A tyrosine set among leucines and alanines was the most distinctive residue of this site, a largely helical, hydrophobic surface bordered by charged side chains. The target was a DUF2267 domain-containing protein from Actinomycetes.

Target sequence: MSLTTTLLDPARQPAVVADFASVVEAEVGDKSGLSGTVIKTAYSAVKKVSPNVIESALTKLLPDFAAALDPFWTEFQAQGPGDFGQFLAARGDAVGDALLAVTDKKAESTSQPALRKAYSSLRGKAKENVVAALPRVGAAVQKNAA

Starting minibinder, 68 residues: SAIIRALRRIIRVLSIIARLLFVYAVDNDDERVERLLFFLVSMIKRVEKALEEEEEKEEGGGEHRSHN

The two are predicted to dock like this:
Amino acid sequence: MSLTTTLLDPARQPAVVADFASVVEAEVGDKSGLSGTVIKTAYSAVKKVSPNVIESALTKLLPDFAAALDPFWTEFQAQGPGDFGQFLAARGDAVGDALLAVTDKKAESTSQPALRKAYSSLRGKAKENVVAALPRVGAAVQKNAA
Amino acid sequence: SAIIRALRRIIRVLSIIARLLFVYAVDNDDERVERLLFFLVSMIKRVEKALEEEEEKEEGGGEHRSHN
């Protein structure tokens, strides 16, 4: 079954979004000293401004990310049992490009120059950051697509 | 190398949050979310500069190898 079929099932989607939000919260909640303080402060400010913004963004992103990951999921399923997170990480360059193409397209389509500029500032090292997250992203996908 | 790992973590996590704010802001005209996005981008750039400075101080080795 495709990821767009399984992850976007209305009955599953709230739990899928909650799992991805939990990945974000796990990153925020790390007990590292100074880094933890900076990250928690930023995250608290985000939640205070818009309590559901993270879940709302993940809900909007999920269809496009599921579609982008589907070719990799299909290939993974053809290999038999394994760990999708490791599968994605081993193909990090290609997977990173596929995922970044989703948000690159959103940046190209916006009519707001300030948003495009903000995205451009985030884009430079974005692939390295995305690739680093692939083990956790893939684990969450595999858990929810089963 | 603990400092470098901390700076890299800050950049990674704030970038995740900022990208999610961007996704939201593209489809929602919410000035508060936009201002917060711009603030996070500014913070990320400052931390990236601090990371570059710390990497230049290192002797060319010393990244932590522990499994976590």
């Amino acid at each position: 079954m495709s990821l767009t079929t399984t992850l976007l099932d209305p009955a599953r989607q709230p739990a899928v979004v909650a799992d991805f939000a939990s990945v974000v919260e796990a990153e925020v909640g790390d007990k590292s000293g100074l880094s933890g303080t900076v990250i928690k402060t930023a995250y608290s400010a985000v939640k205070k401004v818009s309590p559901n913004v993270i879940e709302s963004a993940l809900t909007k992103l999920l269809p496009d990310f599921a579609a982008a990951l589907d070719p990799f999921w299909t290939e993974f399923q053809a290999q038999g049992p394994g760990d999708f997170g490791q599968f994605l990480a081993a193909r990090g360059d290609a997977v990173g490009d596929a995922l970044l193409a989703v948000t690159d397209k959103k940046a190209e389509s916006t009519s707001q120059p300030a948003l495009r500029k903000a995205y451009s500032s985030l884009r430079g090292k974005a692939k390295e950051n995305v690739v680093a997250a692939l083990p956790r992203v893939g684990a969450a996908v595999q858990k929810n697509a089963a | 190398s603990a400092i470098i790992r901390a700076l890299r973590r800050i950049i990674r996590v704030l970038s995740i949050i900022a990208r999610l704010l961007f996704v939201y802001a593209v489809d929602n005209d919410d000035e508060r979310v936009e201002r917060l996005l711009f603030f996070l981008v500014s913070m990320i750039k400052r931390v990236e500069k601090a990371l570059e400075e710390e990497e230049e101080k290192e002797e060319g080795g010393g990244e932590h190898r522990s499994h976590n």

All structures and binding effects here, however plausible, were computed rather than measured.

The binder's first helix made most of the contacts, including one from F22 to that tyrosine, target Y119, while its second helix added a smaller patch. Below, residues belong to the binder unless marked as the target's.

## Candidate 1: L20K, L21A

If I had to sum up the prediction for L20K with L21A in a word, it'd be "worse". L20 had rested against target I54, A57 and L58. Lysine traded I54 for target L61 and brought a charge into a greasy pocket. Alanine at 21 lost target V46 and only grazed target V53. Either could have hurt, and the starting design remained the current lead.

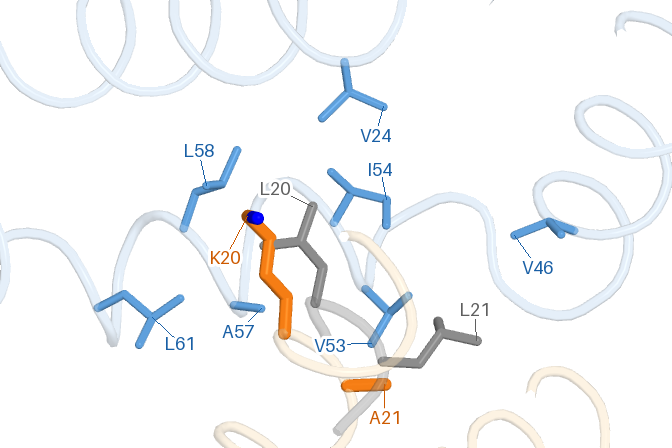
L20K and L21A near target V46, V53, I54, A57 and L58, with old side chains gray, new ones orange and target residues blue. Dashes in these pictures mark polar contacts in a single prediction; a bond that most other predictions lack is treated as absent in the text.

## Candidate 2: L20F, F22W

By the model's reckoning, L20F with F22W made a stronger binder than the current lead. F20 kept the leucine's partners and also reached target V24. W22 stayed against target K106, A107, L115 and Y119 and added a hydrogen bond to the backbone of target L115, which phenylalanine's ring cannot donate. Fuller packing and the new bond may both have helped. This became the current lead.

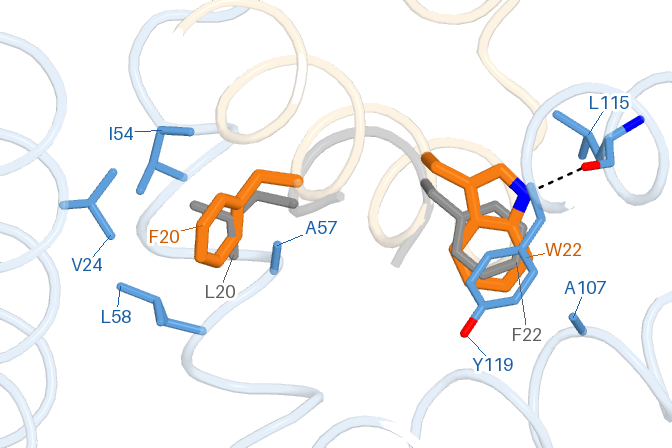
L20F and F22W with target V24, I54, L58, L115 and Y119.

## Candidate 3: R9K, E34P, K45I

With R9K, E34P and K45I, the interface was predicted to bind worse. R9 had hydrogen-bonded to the backbone of target E27 and V28, whereas lysine bonded to that of target D30. Positions 34 and 45 lost only marginal contacts, but proline may have strained the second helix. The changes were dropped.

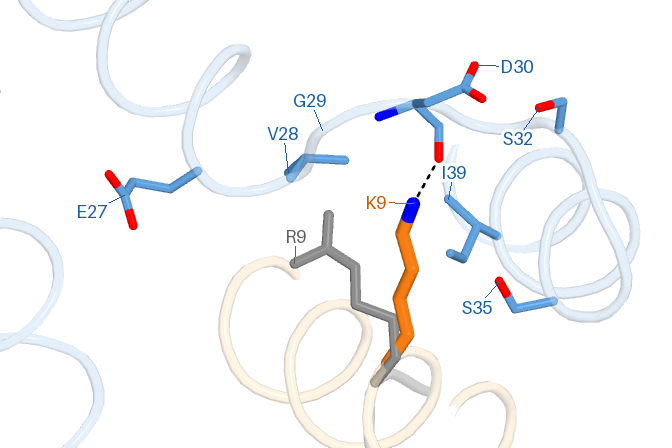
R9K beside target E27, V28, D30, S35 and I39.

## Candidate 4: I16A, F38L

The I16A and F38L variant came out as affinity-lowering in the model. F38 had covered target A114, L115 and A118, while leucine merely brushed the two alanines. A16 gave up contacts that were already faint. I suspect the lost ring mattered more, though the changes were not separated. Neither was kept.

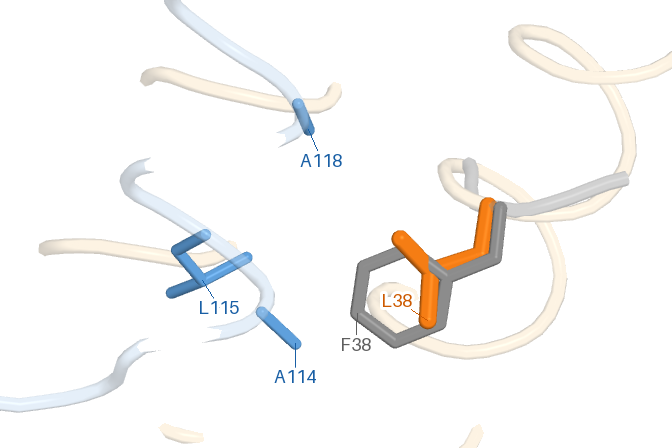
F38L against target A114, L115 and A118.

## Candidate 5: R19M, Y24H, R32K

In a word, the forecast for R19M, Y24H and R32K was "better". Position 19 moved from target L122 and A126 onto target Y119, a good partner for methionine's flexible, nonpolar chain. H24 stayed against target V53 and hydrogen-bonded to target S56, which tyrosine had only leaned on. K32 lost arginine's bond to the backbone of target V49, so the gain plausibly came from the other two. All three entered the current lead.

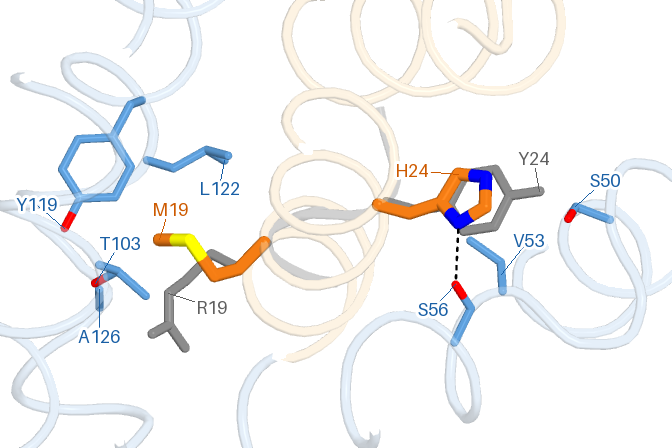
Y24H and R19M with target V53, S56, Y119 and L122.

## Candidate 6: A25V, D27E, E34F

The model rated A25V, D27E and E34F about as good as the current lead. V25 and F34 both settled against target L115, but F38 lost it, perhaps cancelling the gain. Glutamate at 27 preserved the contact with target K60 and the salt bridge to target K106. The lead stood.

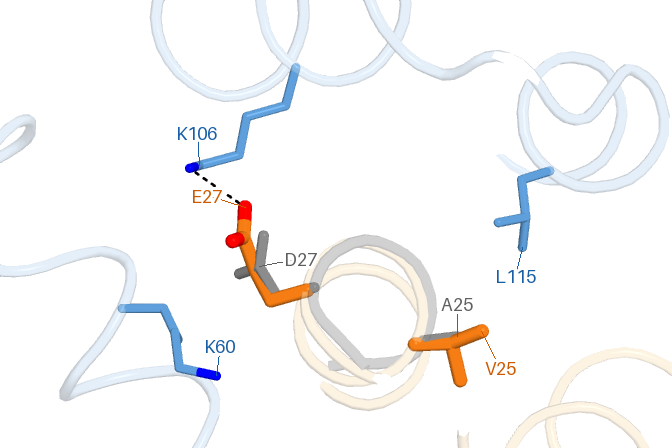
D27E and A25V near target K60, K106 and L115.

## Candidate 7: A18G, E34Q, L37Y

For A18G, E34Q and L37Y, predicted binding was far worse. Y37 kept target A118, hydrogen-bonded to its backbone and reached target L122, while Q34 gained target L115. Only G18 retreated, mostly losing target L122. The contacts alone do not explain so large a drop. Glycine may have destabilized the helix, or tyrosine crowded the interface. Nothing was retained.

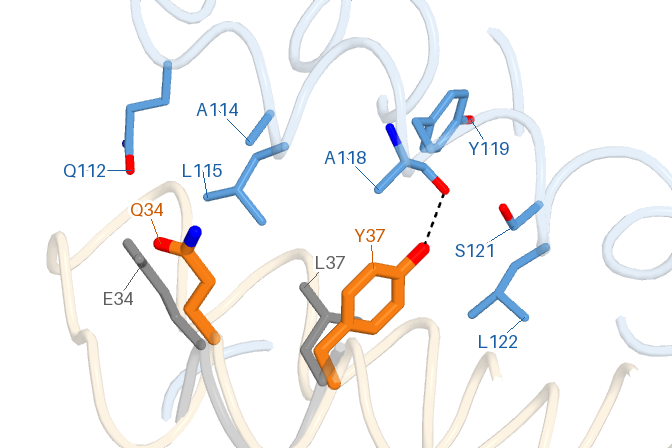
L37Y and E34Q with target L115, A118 and L122.

## Candidate 8: A6N, K32L, E34K

The A6N, K32L and E34K combination was computed to be affinity-preserving. N6 made firmer contact with target S35, and K34 hydrogen-bonded to target Q112 and lay against target L115. L32, like lysine, hardly reached target V49. These peripheral gains seemingly counted for little, and the lead stayed.

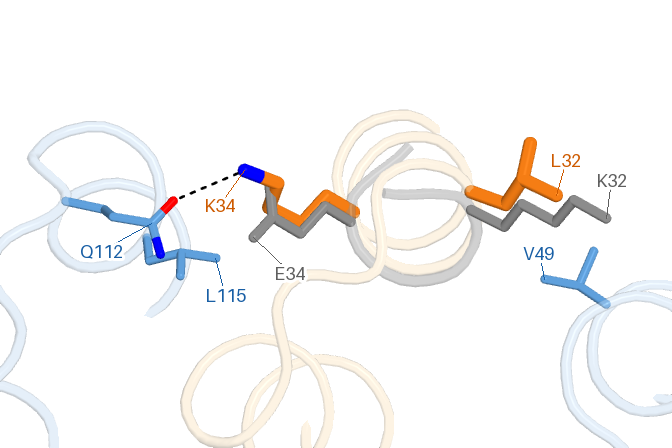
E34K and K32L near target V49, Q112 and L115.

## Candidate 9: V41I, S66H

My one-word summary of the prediction for V41I with S66H would be "neutral". Isoleucine's extra carbon added target A118 to valine's contact with target L122, while F38 slipped off target L115. Loop position 66 had no lasting contact either way. Neither change was adopted.

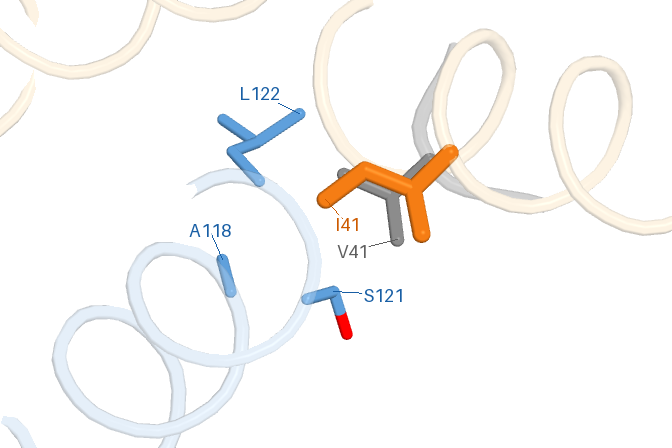
V41I beside target A118 and L122.

## Candidate 10: I16M, D27E, L36A

As modelled, I16M, D27E and L36A bound about as well as the current lead. M16 reached target E27 as well as target N129, and binder E27 kept its salt bridge. A36 held target V49 but lost target V46. That loss was either cheap or offset by the gains, and the lead was unchanged.

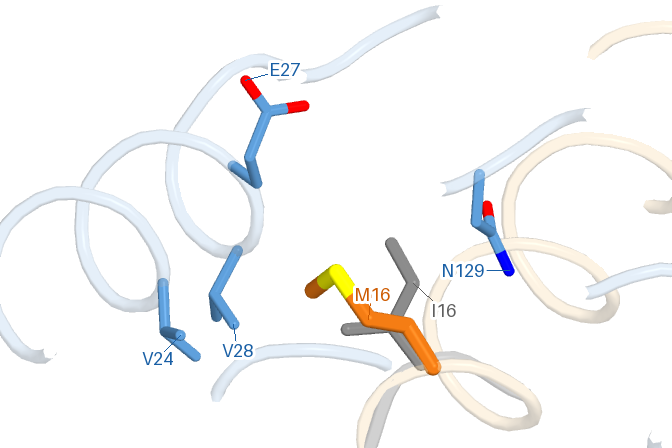
I16M near target E27 and N129.

## Candidate 11: D27E, V41I

With D27E and V41I, the interface was expected to bind much the same. The longer acid still paired with target K106, and I41 again added target A118, while V26 lost target K106. Both conservative changes looked tolerated, but neither was carried forward.

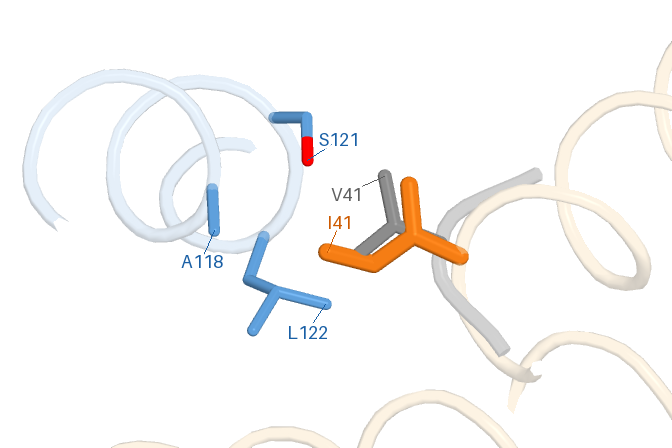
V41I with target A118, S121 and L122.

## Candidate 12: L14V, W22D, K32M

The model classed L14V, W22D and K32M as affinity-lowering. Aspartate at 22 touched target Y119 and bonded to its backbone, but lost tryptophan's hold on target K106, A107 and L115. Positions 14 and 32 remained marginal, so a small charged group in the large ring's place was the likely cause. The set was discarded.

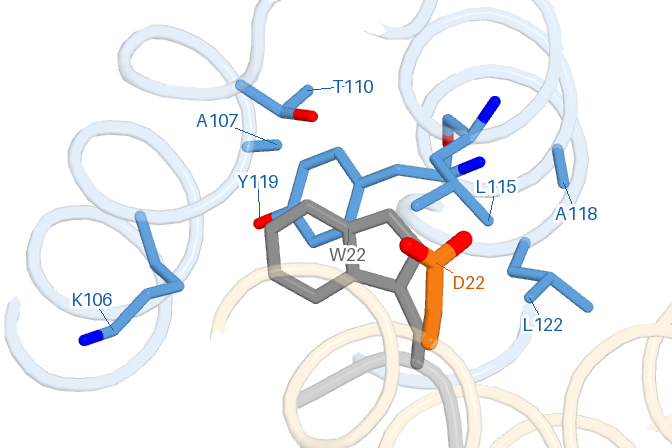
W22D among target K106, A107, L115 and Y119.

## Candidate 13: A25F, E34K

For A25F with E34K, the predicted verdict was "worse". F25 pressed against target L115, and K34 made no stable contact. Meanwhile W22 lost target L115, and both V26 and the D27 salt bridge lost target K106. Since E34K and a valine at 25 had each appeared in neutral candidates, the bulky ring probably displaced its neighbors. The lead held.

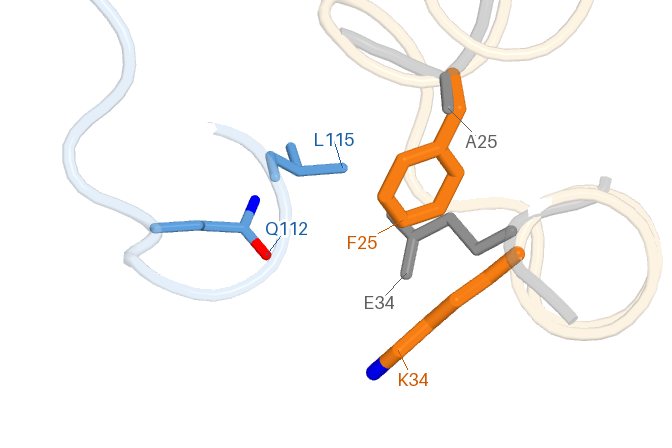
A25F and E34K near target Q112 and L115.

## Candidate 14: D27E, E34F

By the model's estimate, D27E with E34F roughly matched the current lead. The salt bridge to target K106 survived. F34 gained target L115 as W22 lost it and picked up target T103, suggesting that packing was redistributed more than improved. Both changes were left behind.

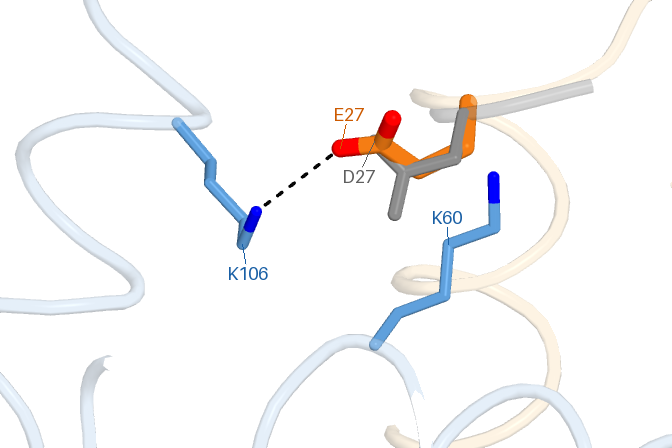
D27E with target K60 and K106.

## Candidate 15: L21R, D27S

The interface carrying L21R and D27S was predicted to bind worse. R21 still lay against target V46 and V53, but placed a charge beside those nonpolar valines. S27 kept target K60 and lost the salt bridge to target K106. H24 also lost its bond to target S56. Either change could have been responsible, and both were dropped.

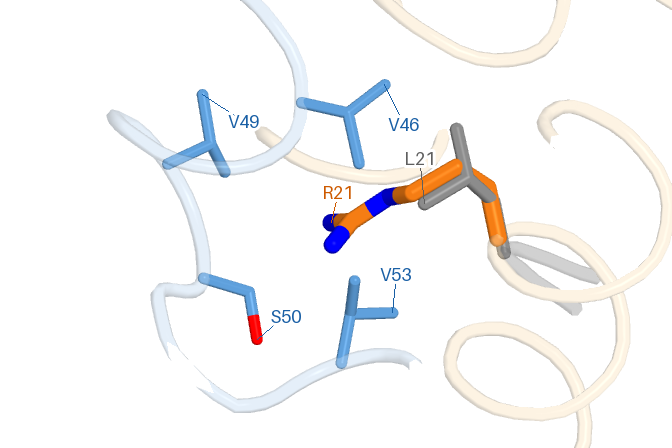
L21R beside target V46 and V53.

## Candidate 16: I10F, S15F, F20S

The I10F, S15F and F20S variant was computed to be affinity-lowering. F10 added target I39, and F15 spread over target L122, A126 and N129. Serine at 20, however, retained only target I54, leaving target V24, A57 and L58. The new rings apparently could not make up for the emptied pocket, and the lead remained.

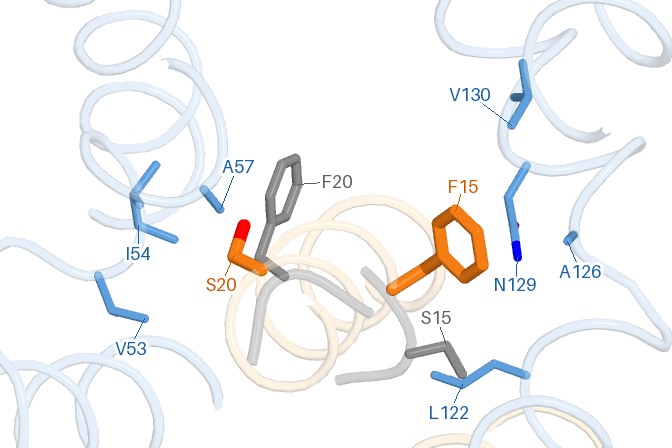
F20S and S15F with target I54, A57, L122, A126 and N129.

## Candidate 17: L14G, D27E, K32A

I'd sum up the prediction for L14G, D27E and K32A as "neutral". L14 had only skimmed target A42, and K32 target V49, so trimming them sacrificed little contact. The acid at 27 kept both its target lysines. Glycine was evidently tolerable at this helical position, though nothing was adopted.

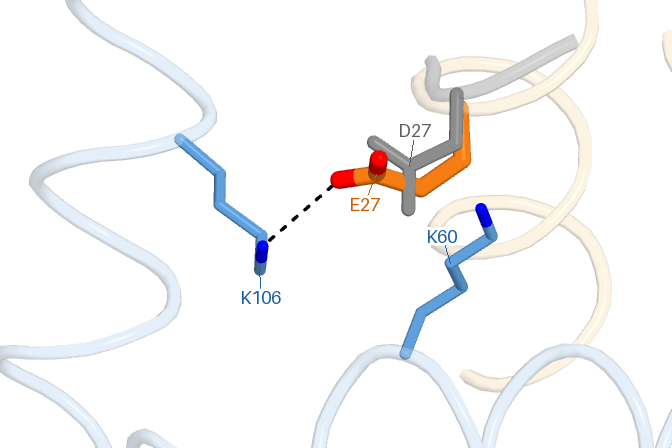
D27E alongside target K60 and K106.

## Candidate 18: V41I, E63G

The model put V41I with E63G about level with the current lead. I41 again added target A118 while F38 lost target L115, and loop position 63 had no persistent contact before or after. The lead stayed as it was.

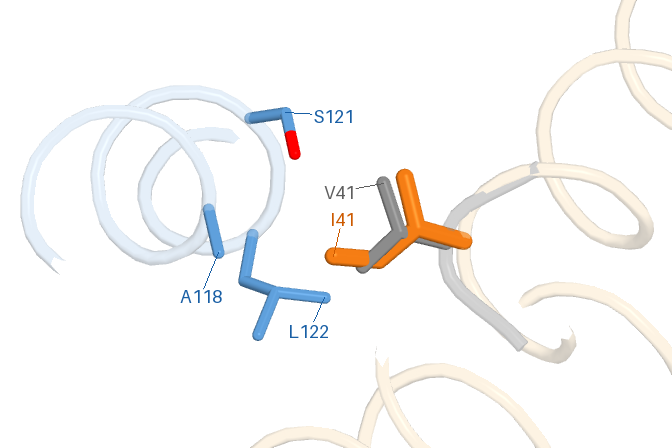
V41I next to target A118 and L122.

## Candidate 19: R12Y, N28S

With R12Y and N28S, predicted binding was essentially unchanged. Y12 replaced arginine's salt bridge to target E27 with a hydrogen bond and packed against target E27, N129 and A132, plausibly an even trade. Position 28 swapped a faint contact with target S56 for one with target K60. Neither change was kept.

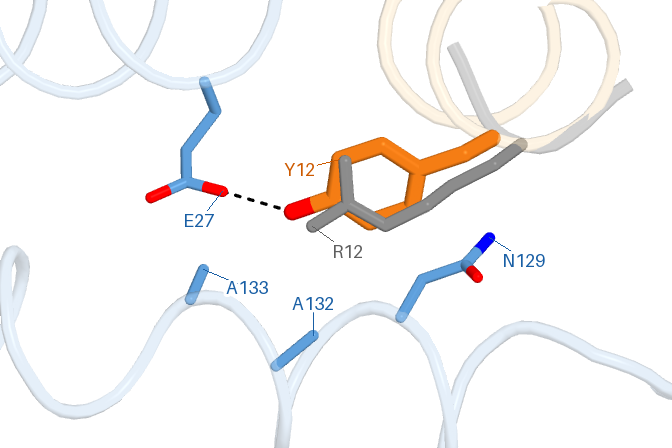
R12Y with target E27, N129 and A132.

## The best design and what the target favors

Candidate 5 was the best overall, carrying R19M, L20F, F22W, Y24H and R32K. It was predicted to bind better than the start, with a confidently modelled interface.

Final sequence: SAIIRALRRIIRVLSIIAMFLWVHAVDNDDEKVERLLFFLVSMIKRVEKALEEEEEKEEGGGEHRSHN

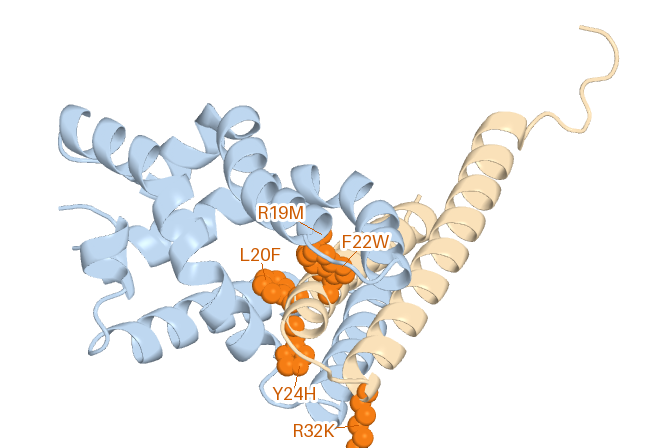
The whole final complex, with the target pale blue, the binder pale orange and side chains that differ from the start as orange spheres.

Because changes came in groups, the preferences at single positions are inferences. The predictions favored large aromatics at three positions: phenylalanine at 20 against target V24, I54, A57 and L58, tryptophan at 22 against target L115 and Y119, and phenylalanine at 38 over target A114 and A118. Around these, they favored leucine at 21 on target V46 and V53, methionine at 19 on target Y119, histidine at 24 for bonding to target S56, and either acid at 27 for target K106. Positions 14, 32 and 41, and position 34 apart from a doubtful proline, showed latitude, but extra contacts at the margins brought no clear predicted gain.

The predictions argued against small or charged side chains at 20, 21 and 22, a smaller residue at 38, a bulky ring at 25 and the loss of the acid at 27. Lysine at 9 was also suspect, and the combination containing glycine at 18 and tyrosine at 37 was the one most clearly to avoid.